Scientist: How can a small binder grip a helical surface where leucine, valine and alanine lie among lysines and arginines? It has to cover greasy patches without stranding the charges beside them. The target is a DUF2384 domain-containing protein from the Alteromonas/Salinimonas group.

Target sequence: MQAVTELASSNAASKSLHVAVNILTKWKATTEQMATILGVSTASINRAKRKGTVSLSRDQLDRVSYILNMHAALRTVFDNPENVYGFVRKRNHNPFFNGATPFDLMVQGSMATLYEVFKRVDGLRGAQW

Starting binder: NEDEFDERFLKAFMIGIVEMFQEAKDEEEALDIADDFSSELIKKVLERYEKKLSKKIYEAVKKRVYN

In silico complex, binder last:
Amino acid sequence: MQAVTELASSNAASKSLHVAVNILTKWKATTEQMATILGVSTASINRAKRKGTVSLSRDQLDRVSYILNMHAALRTVFDNPENVYGFVRKRNHNPFFNGATPFDLMVQGSMATLYEVFKRVDGLRGAQW
Amino acid sequence: NEDEFDERFLKAFMIGIVEMFQEAKDEEEALDIADDFSSELIKKVLERYEKKLSKKIYEAVKKRVYN
């Protein structure tokens, strides 16, 4: 109960953004690319890096959730950090990616595109039920 | 609303914290990380993800949050 209450009541949005920024750093995103992916300002990214308080809209929290869940899916599927953090940077032959990398699509900034990338990465978990 | 903190989000959030512990260069950095979150959340991380943490980091963080 307390952990759930902590997430709901004590800067959970700011803490989750900080965790998401850490993941995006491992994916080699620039500050501007992080801002574009998450739909926030670069100032908000910099505040998250310094563990500062950030207010996020529901849509921005959903984007954070997609990043957290993509990372979790990759960690479930791969044991090797190089694969966990390399997957989004490799060209993908799935028709949706059409030879682009998942990261290329993520940096377009569209919520719809980010969601579709998330869905396909998350689907990797289903193969290991 | 409680939907924003469903079990799936919580699990993904905790796995992200595990990554931060795995990046920590020493016990001091790991304790700084642990201090940024509630003791209850860190206890859950330790319970579920002990095998993902070095023994040194695990023991230091455990001592901090159970004391």

Colleague: The structures and binding effects here all come from a prediction model, not from bench measurements. The binder's first helix lays F9, A12, F13 and I15 against the target, while its E19 and E23 meet the target's basic side chains. Each mutant is compared with the template, the best binder so far.

Scientist: What does E4F do, in the binder's opening loop?

Colleague: Predicted affinity rises. The glutamate has no steady partner, whereas phenylalanine packs against target L61, D62 and S65, probably extending the buried surface. This mutant becomes the template.

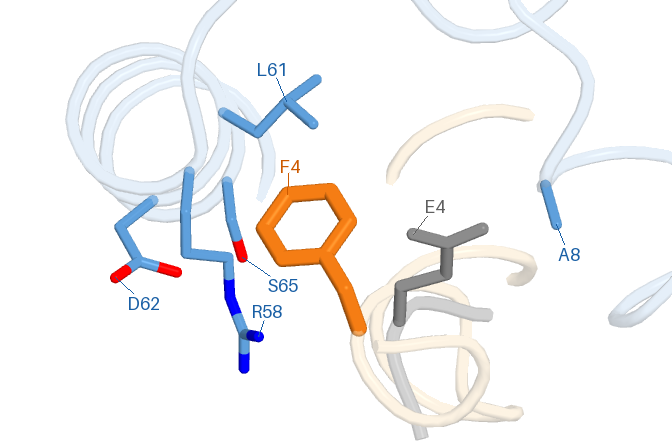
E4F near target L61, D62 and S65, with the old side chain gray, the new one orange and target residues blue. Dashes in these pictures mark polar contacts in a single prediction; a bond that most other predictions lack is treated as absent in the text.

Scientist: How about R8Y in the first helix, with F37L in the loop after the second?

Colleague: That mutant is predicted to bind far worse. Arginine hydrogen-bonds to target N69 and forms a salt bridge with D122. Tyrosine still touches N69 but hydrogen-bonds to D122 instead. At binder position 37, leucine keeps target K15 and loses V19. Either change could be responsible, and neither is kept.

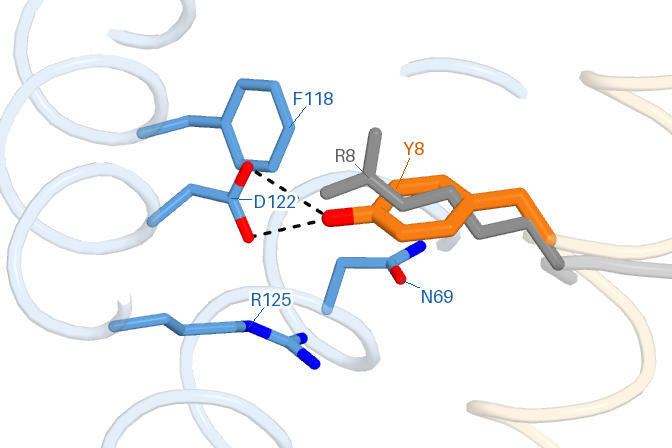
R8Y among target N69, F118, D122 and R125.

Scientist: And A12H with E23K, both in the first helix?

Colleague: Predicted affinity falls steeply, and no reliable binding arrangement emerges, so the template stays. In it, alanine sits against target L68 and N69, where histidine may be too bulky. Binder E23 pairs with target K26, which a lysine would be expected to repel.

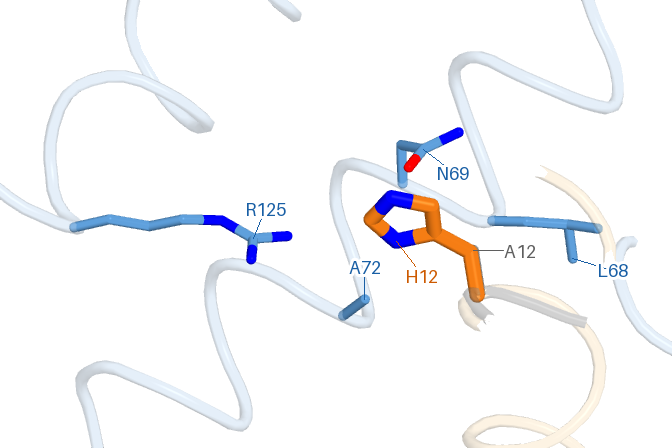
A12H laid onto the template's pose, near target L68, N69 and A72.

Scientist: What happens with F4Y and E19R?

Colleague: The pair is predicted to be highly damaging and is dropped. The model cannot place this binder with confidence. Tyrosine adds a hydroxyl to the ring lying on target L61. Arginine replaces a first-helix glutamate that forms salt bridges with target K26 and R75 and a hydrogen bond with Y85. I suspect the charge reversal, though it isn't isolated.

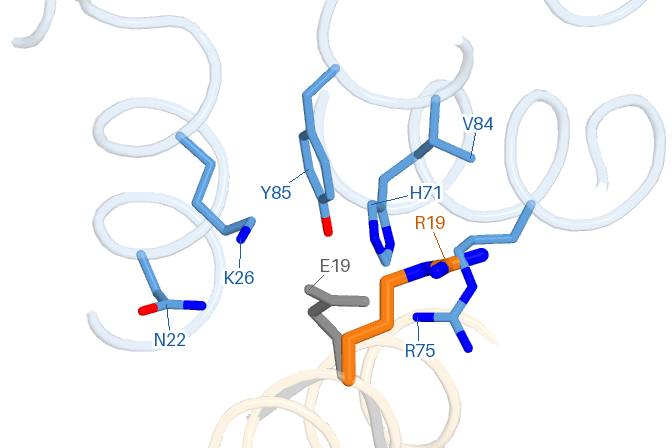
E19R laid onto the template's pose, near target K26, R75 and Y85.

Scientist: Suppose we combine E7Y, in the first helix, with F37I?

Colleague: Predicted affinity is lower, so we keep the template. The glutamate only grazes target V4, and tyrosine finds no lasting contact. Isoleucine, like leucine earlier, holds target K15 but loses V19. That loss alone doesn't establish a cause.

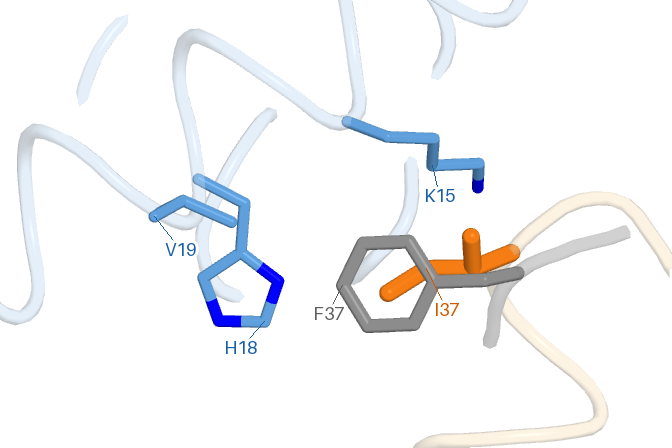
F37I beside target K15, H18 and V19.

Scientist: What about E7Y alongside E19R?

Colleague: This binder is predicted to bind much worse, again without a trustworthy pose, and is set aside. Binder position 7 has little contact to lose, while position 19 gives up its acid. Both mutants containing E19R lose their placement, which suggests that arginine is unwelcome beside target K26 and R75.

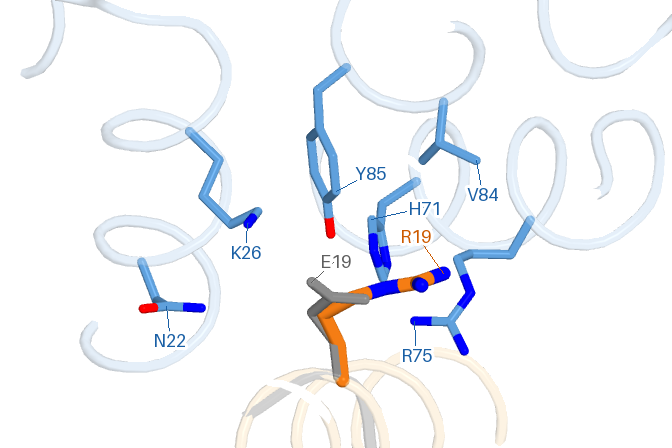
E19R superimposed on the template's pose, beside target K26, H71 and R75.

Scientist: What if both acids are shortened, with E19D and E23D?

Colleague: Predicted affinity rises sharply, making this the template. Binder D19 keeps the salt bridges to target K26 and R75 and the hydrogen bond to Y85, and adds one to N22, though it stops packing on Y85. Binder D23 still pairs with target K26. Aspartate carries the same charge on a shorter, less flexible arm, which may fit better, but this mutant cannot divide the credit.

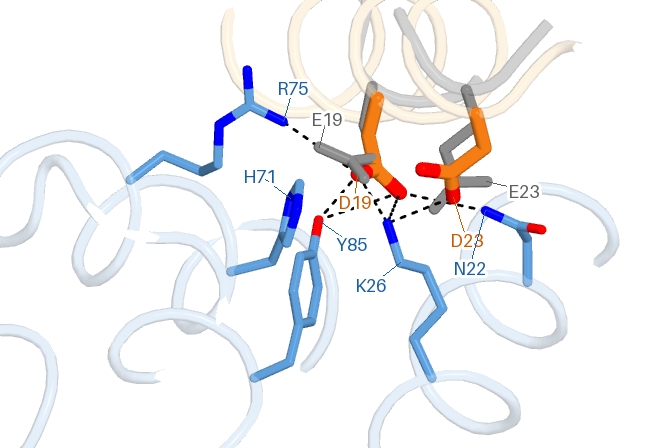
E19D and E23D with target N22, K26, H71, R75 and Y85.

Scientist: How does Q22E fare, on the same helix?

Colleague: Predicted affinity is essentially unchanged. Glutamine's hydrogen bond to target R75 becomes a salt bridge, but binder K52 now lies near that arginine too. The repulsion may offset any gain. The template keeps glutamine.

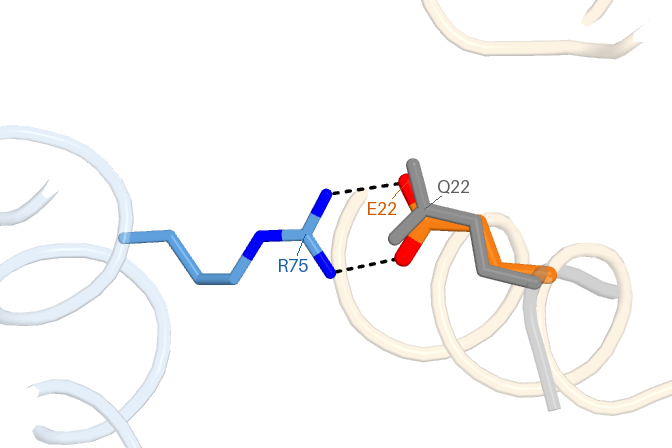
Q22E next to target R75.

Scientist: And F13N with D23E?

Colleague: Together they are predicted to be damaging, so neither carries forward. The first-helix phenylalanine covers target K15, S16, V19 and L68. Asparagine hydrogen-bonds to S16 and still touches L68, but gives up the others. Glutamate preserves the pairing with target K26, although binder D19 loses its bond to target N22. Reduced nonpolar cover is a plausible cause, but the longer acid may contribute.

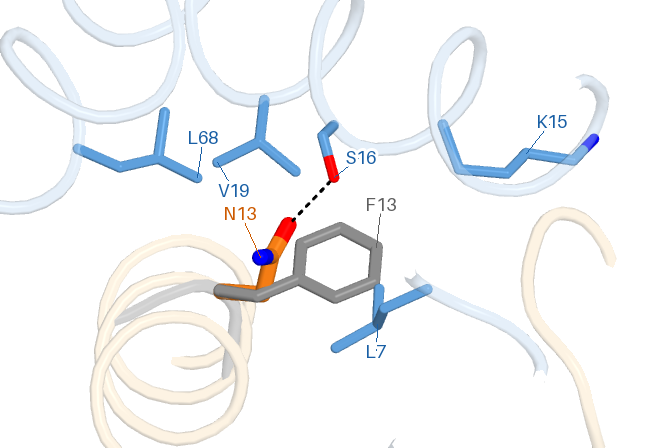
F13N among target K15, S16, V19 and L68.

Scientist: What does M20L do in the first helix?

Colleague: It is predicted to be tolerated, without a gain that would replace the template. Both side chains rest on target N22, so either nonpolar shape seems adequate.

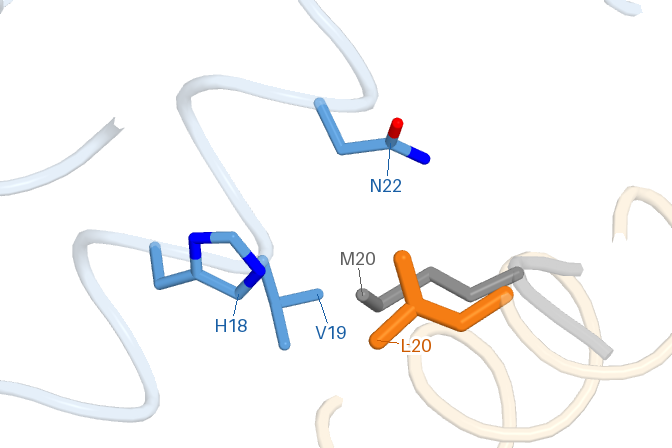
M20L near target H18, V19 and N22.

Scientist: How about histidines in the loops, D3H and F37H?

Colleague: That mutant is predicted to bind about as well as the template, which stays. Binder position 3 has no stable partner either way. Histidine at 37 keeps target K15 and loses V19, as leucine and isoleucine do, so losing V19 here need not be costly. A flat ring may suit the position, though every change there comes with another.

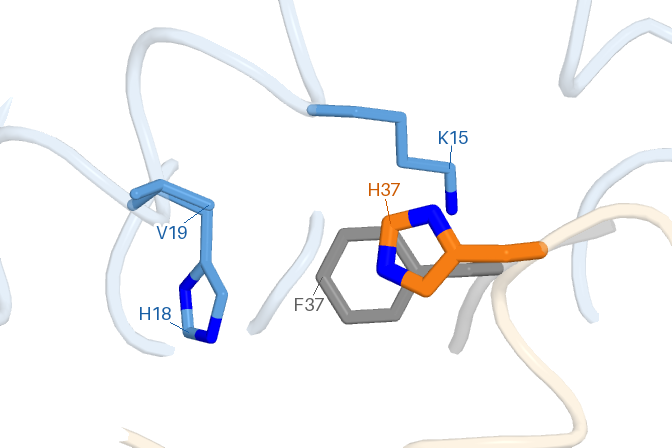
F37H beside target K15, H18 and V19.

Scientist: And D3P alone?

Colleague: Predicted affinity holds steady, and the change isn't adopted. Neither aspartate nor proline engages the target consistently. Binder F4 loses touch with target D62, apparently at little cost.

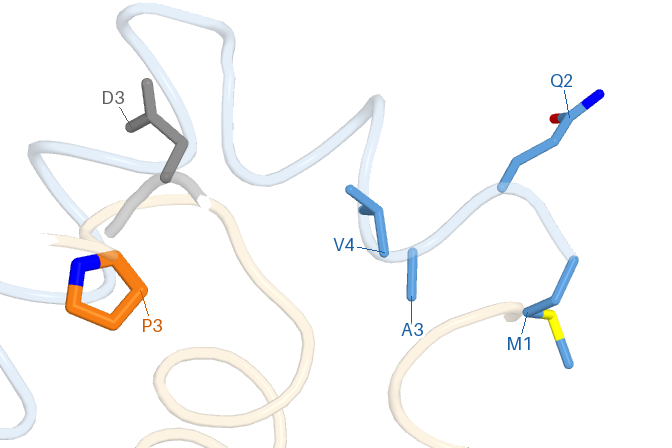
D3P near target M1, Q2, A3 and V4.

Scientist: What happens with D19E by itself?

Colleague: Predicted affinity falls, so aspartate stays. Glutamate still reaches target K26, R75 and Y85, but loses the hydrogen bond to N22 and the packing on H71. Since the charge is identical, I infer that reach matters here, and that E19D supplies at least part of the earlier gain.

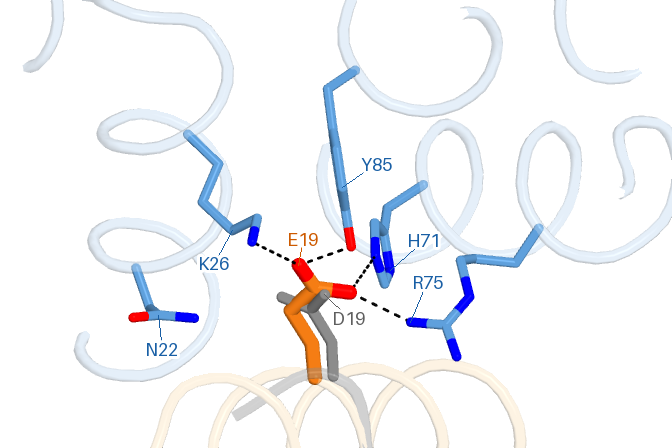
D19E with target N22, K26, H71, R75 and Y85.

Scientist: What about F5Y, in the opening loop?

Colleague: The model predicts no real difference in binding. The ring trades contact with target L7 for V4, seemingly an even exchange. We retain phenylalanine.

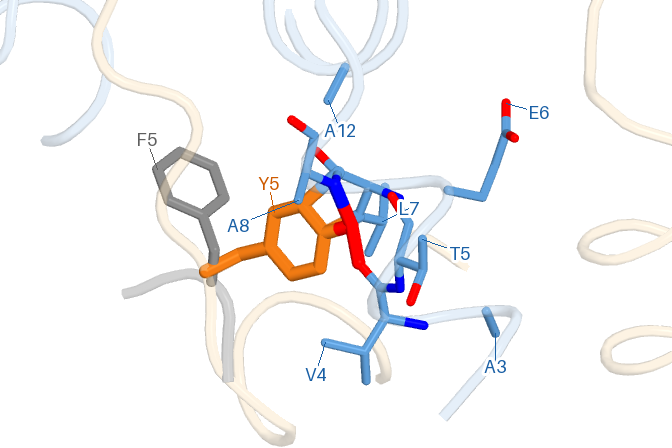
F5Y near target V4 and L7.

Scientist: And R8S?

Colleague: It is predicted to be tolerated, leaving the template as it is. Serine keeps the hydrogen bond to target N69, while shedding both the salt bridge to D122 and the nearby like charge of R125. Those effects may cancel. Tyrosine lacks that N69 bond, which could matter more than the charge.

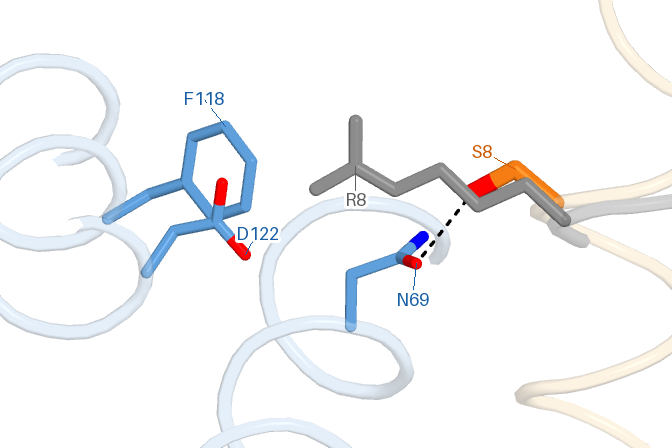
R8S beside target N69, F118 and D122.

Scientist: What does D36T do, in the second helix?

Colleague: The change is predicted to be advantageous and enters the template. Aspartate packs against target K51 and has a backbone-mediated hydrogen bond with K15. Threonine loses that bond, but both packs on and hydrogen-bonds to K51. Its hydroxyl and methyl may suit lysine's charged tip and greasy stem.

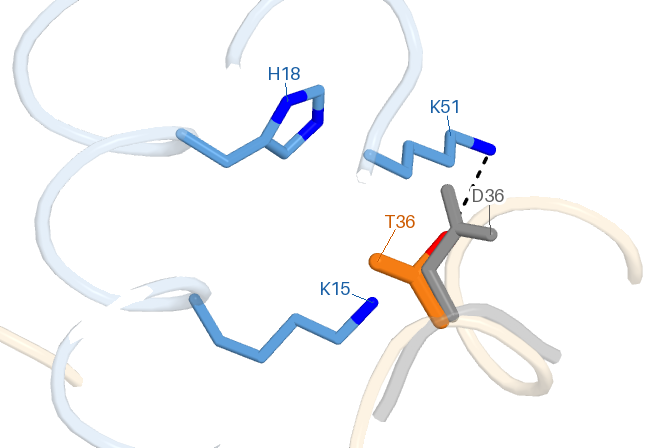
D36T near target K15, H18 and K51.

Scientist: How does F5Y fare on this template?

Colleague: Predicted affinity stays about level, and the change isn't kept. Phenylalanine merely brushes target A13, and tyrosine brushes D62, so this position appears peripheral.

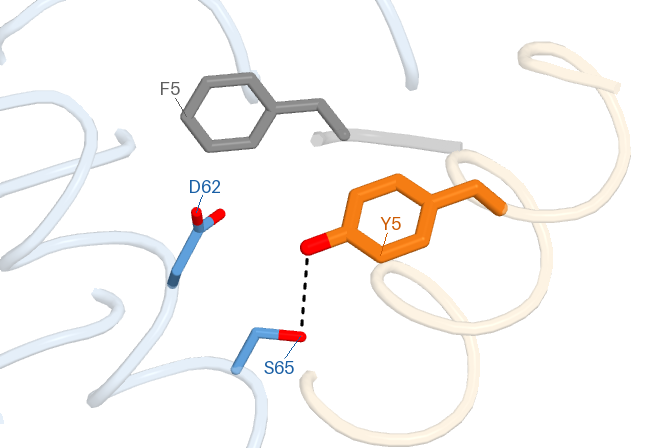
F5Y near target D62 and S65, with the old binder laid onto the new pose.

Scientist: Which design comes out best overall?

Colleague: The one carrying E4F, E19D, E23D and D36T. It is predicted to bind far better than the starting binder, with a confidently modelled interface.

Final binder: NEDFFDERFLKAFMIGIVDMFQDAKDEEEALDIADTFSSELIKKVLERYEKKLSKKIYEAVKKRVYN

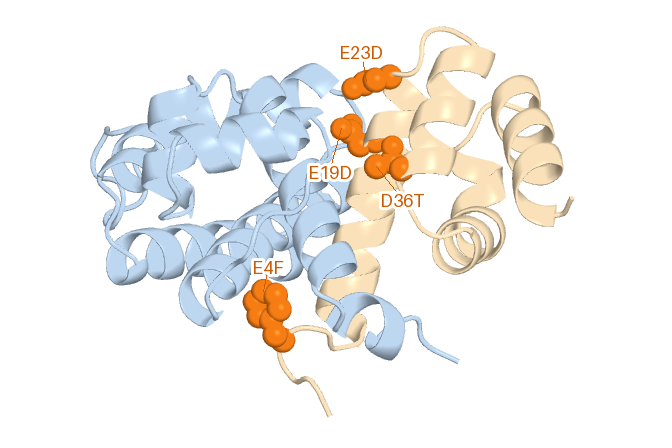
The final complex, with the target pale blue, the binder pale orange and side chains that differ from the start as orange spheres.

Scientist: So what does this target want from a binder?

Colleague: The predictions favor nonpolar cover bordered by well-placed polar groups. Binder F4 covers target L61, and F9, A12, F13 and I15 line the stretch around target V19, L68 and A72, though those four are never changed alone. Short acids at binder 19 and 23 face target K26, with D19 also reaching R75 and Y85. Threonine at binder 36 suits target K51, which also pairs with binder D32. A hydrogen bond to target N69 from binder 8 and a flat ring at 37 look worth keeping, while binder positions 3, 5, 20 and 22 accept the changes tried.

The predictions argue against lengthening the acid at binder 19. With less certainty, because the changes come in pairs, they also disfavor positive charge at binder 19 or 23, bulk at 12, a small polar residue at 13, tyrosine at 8 and branched aliphatic side chains at 37.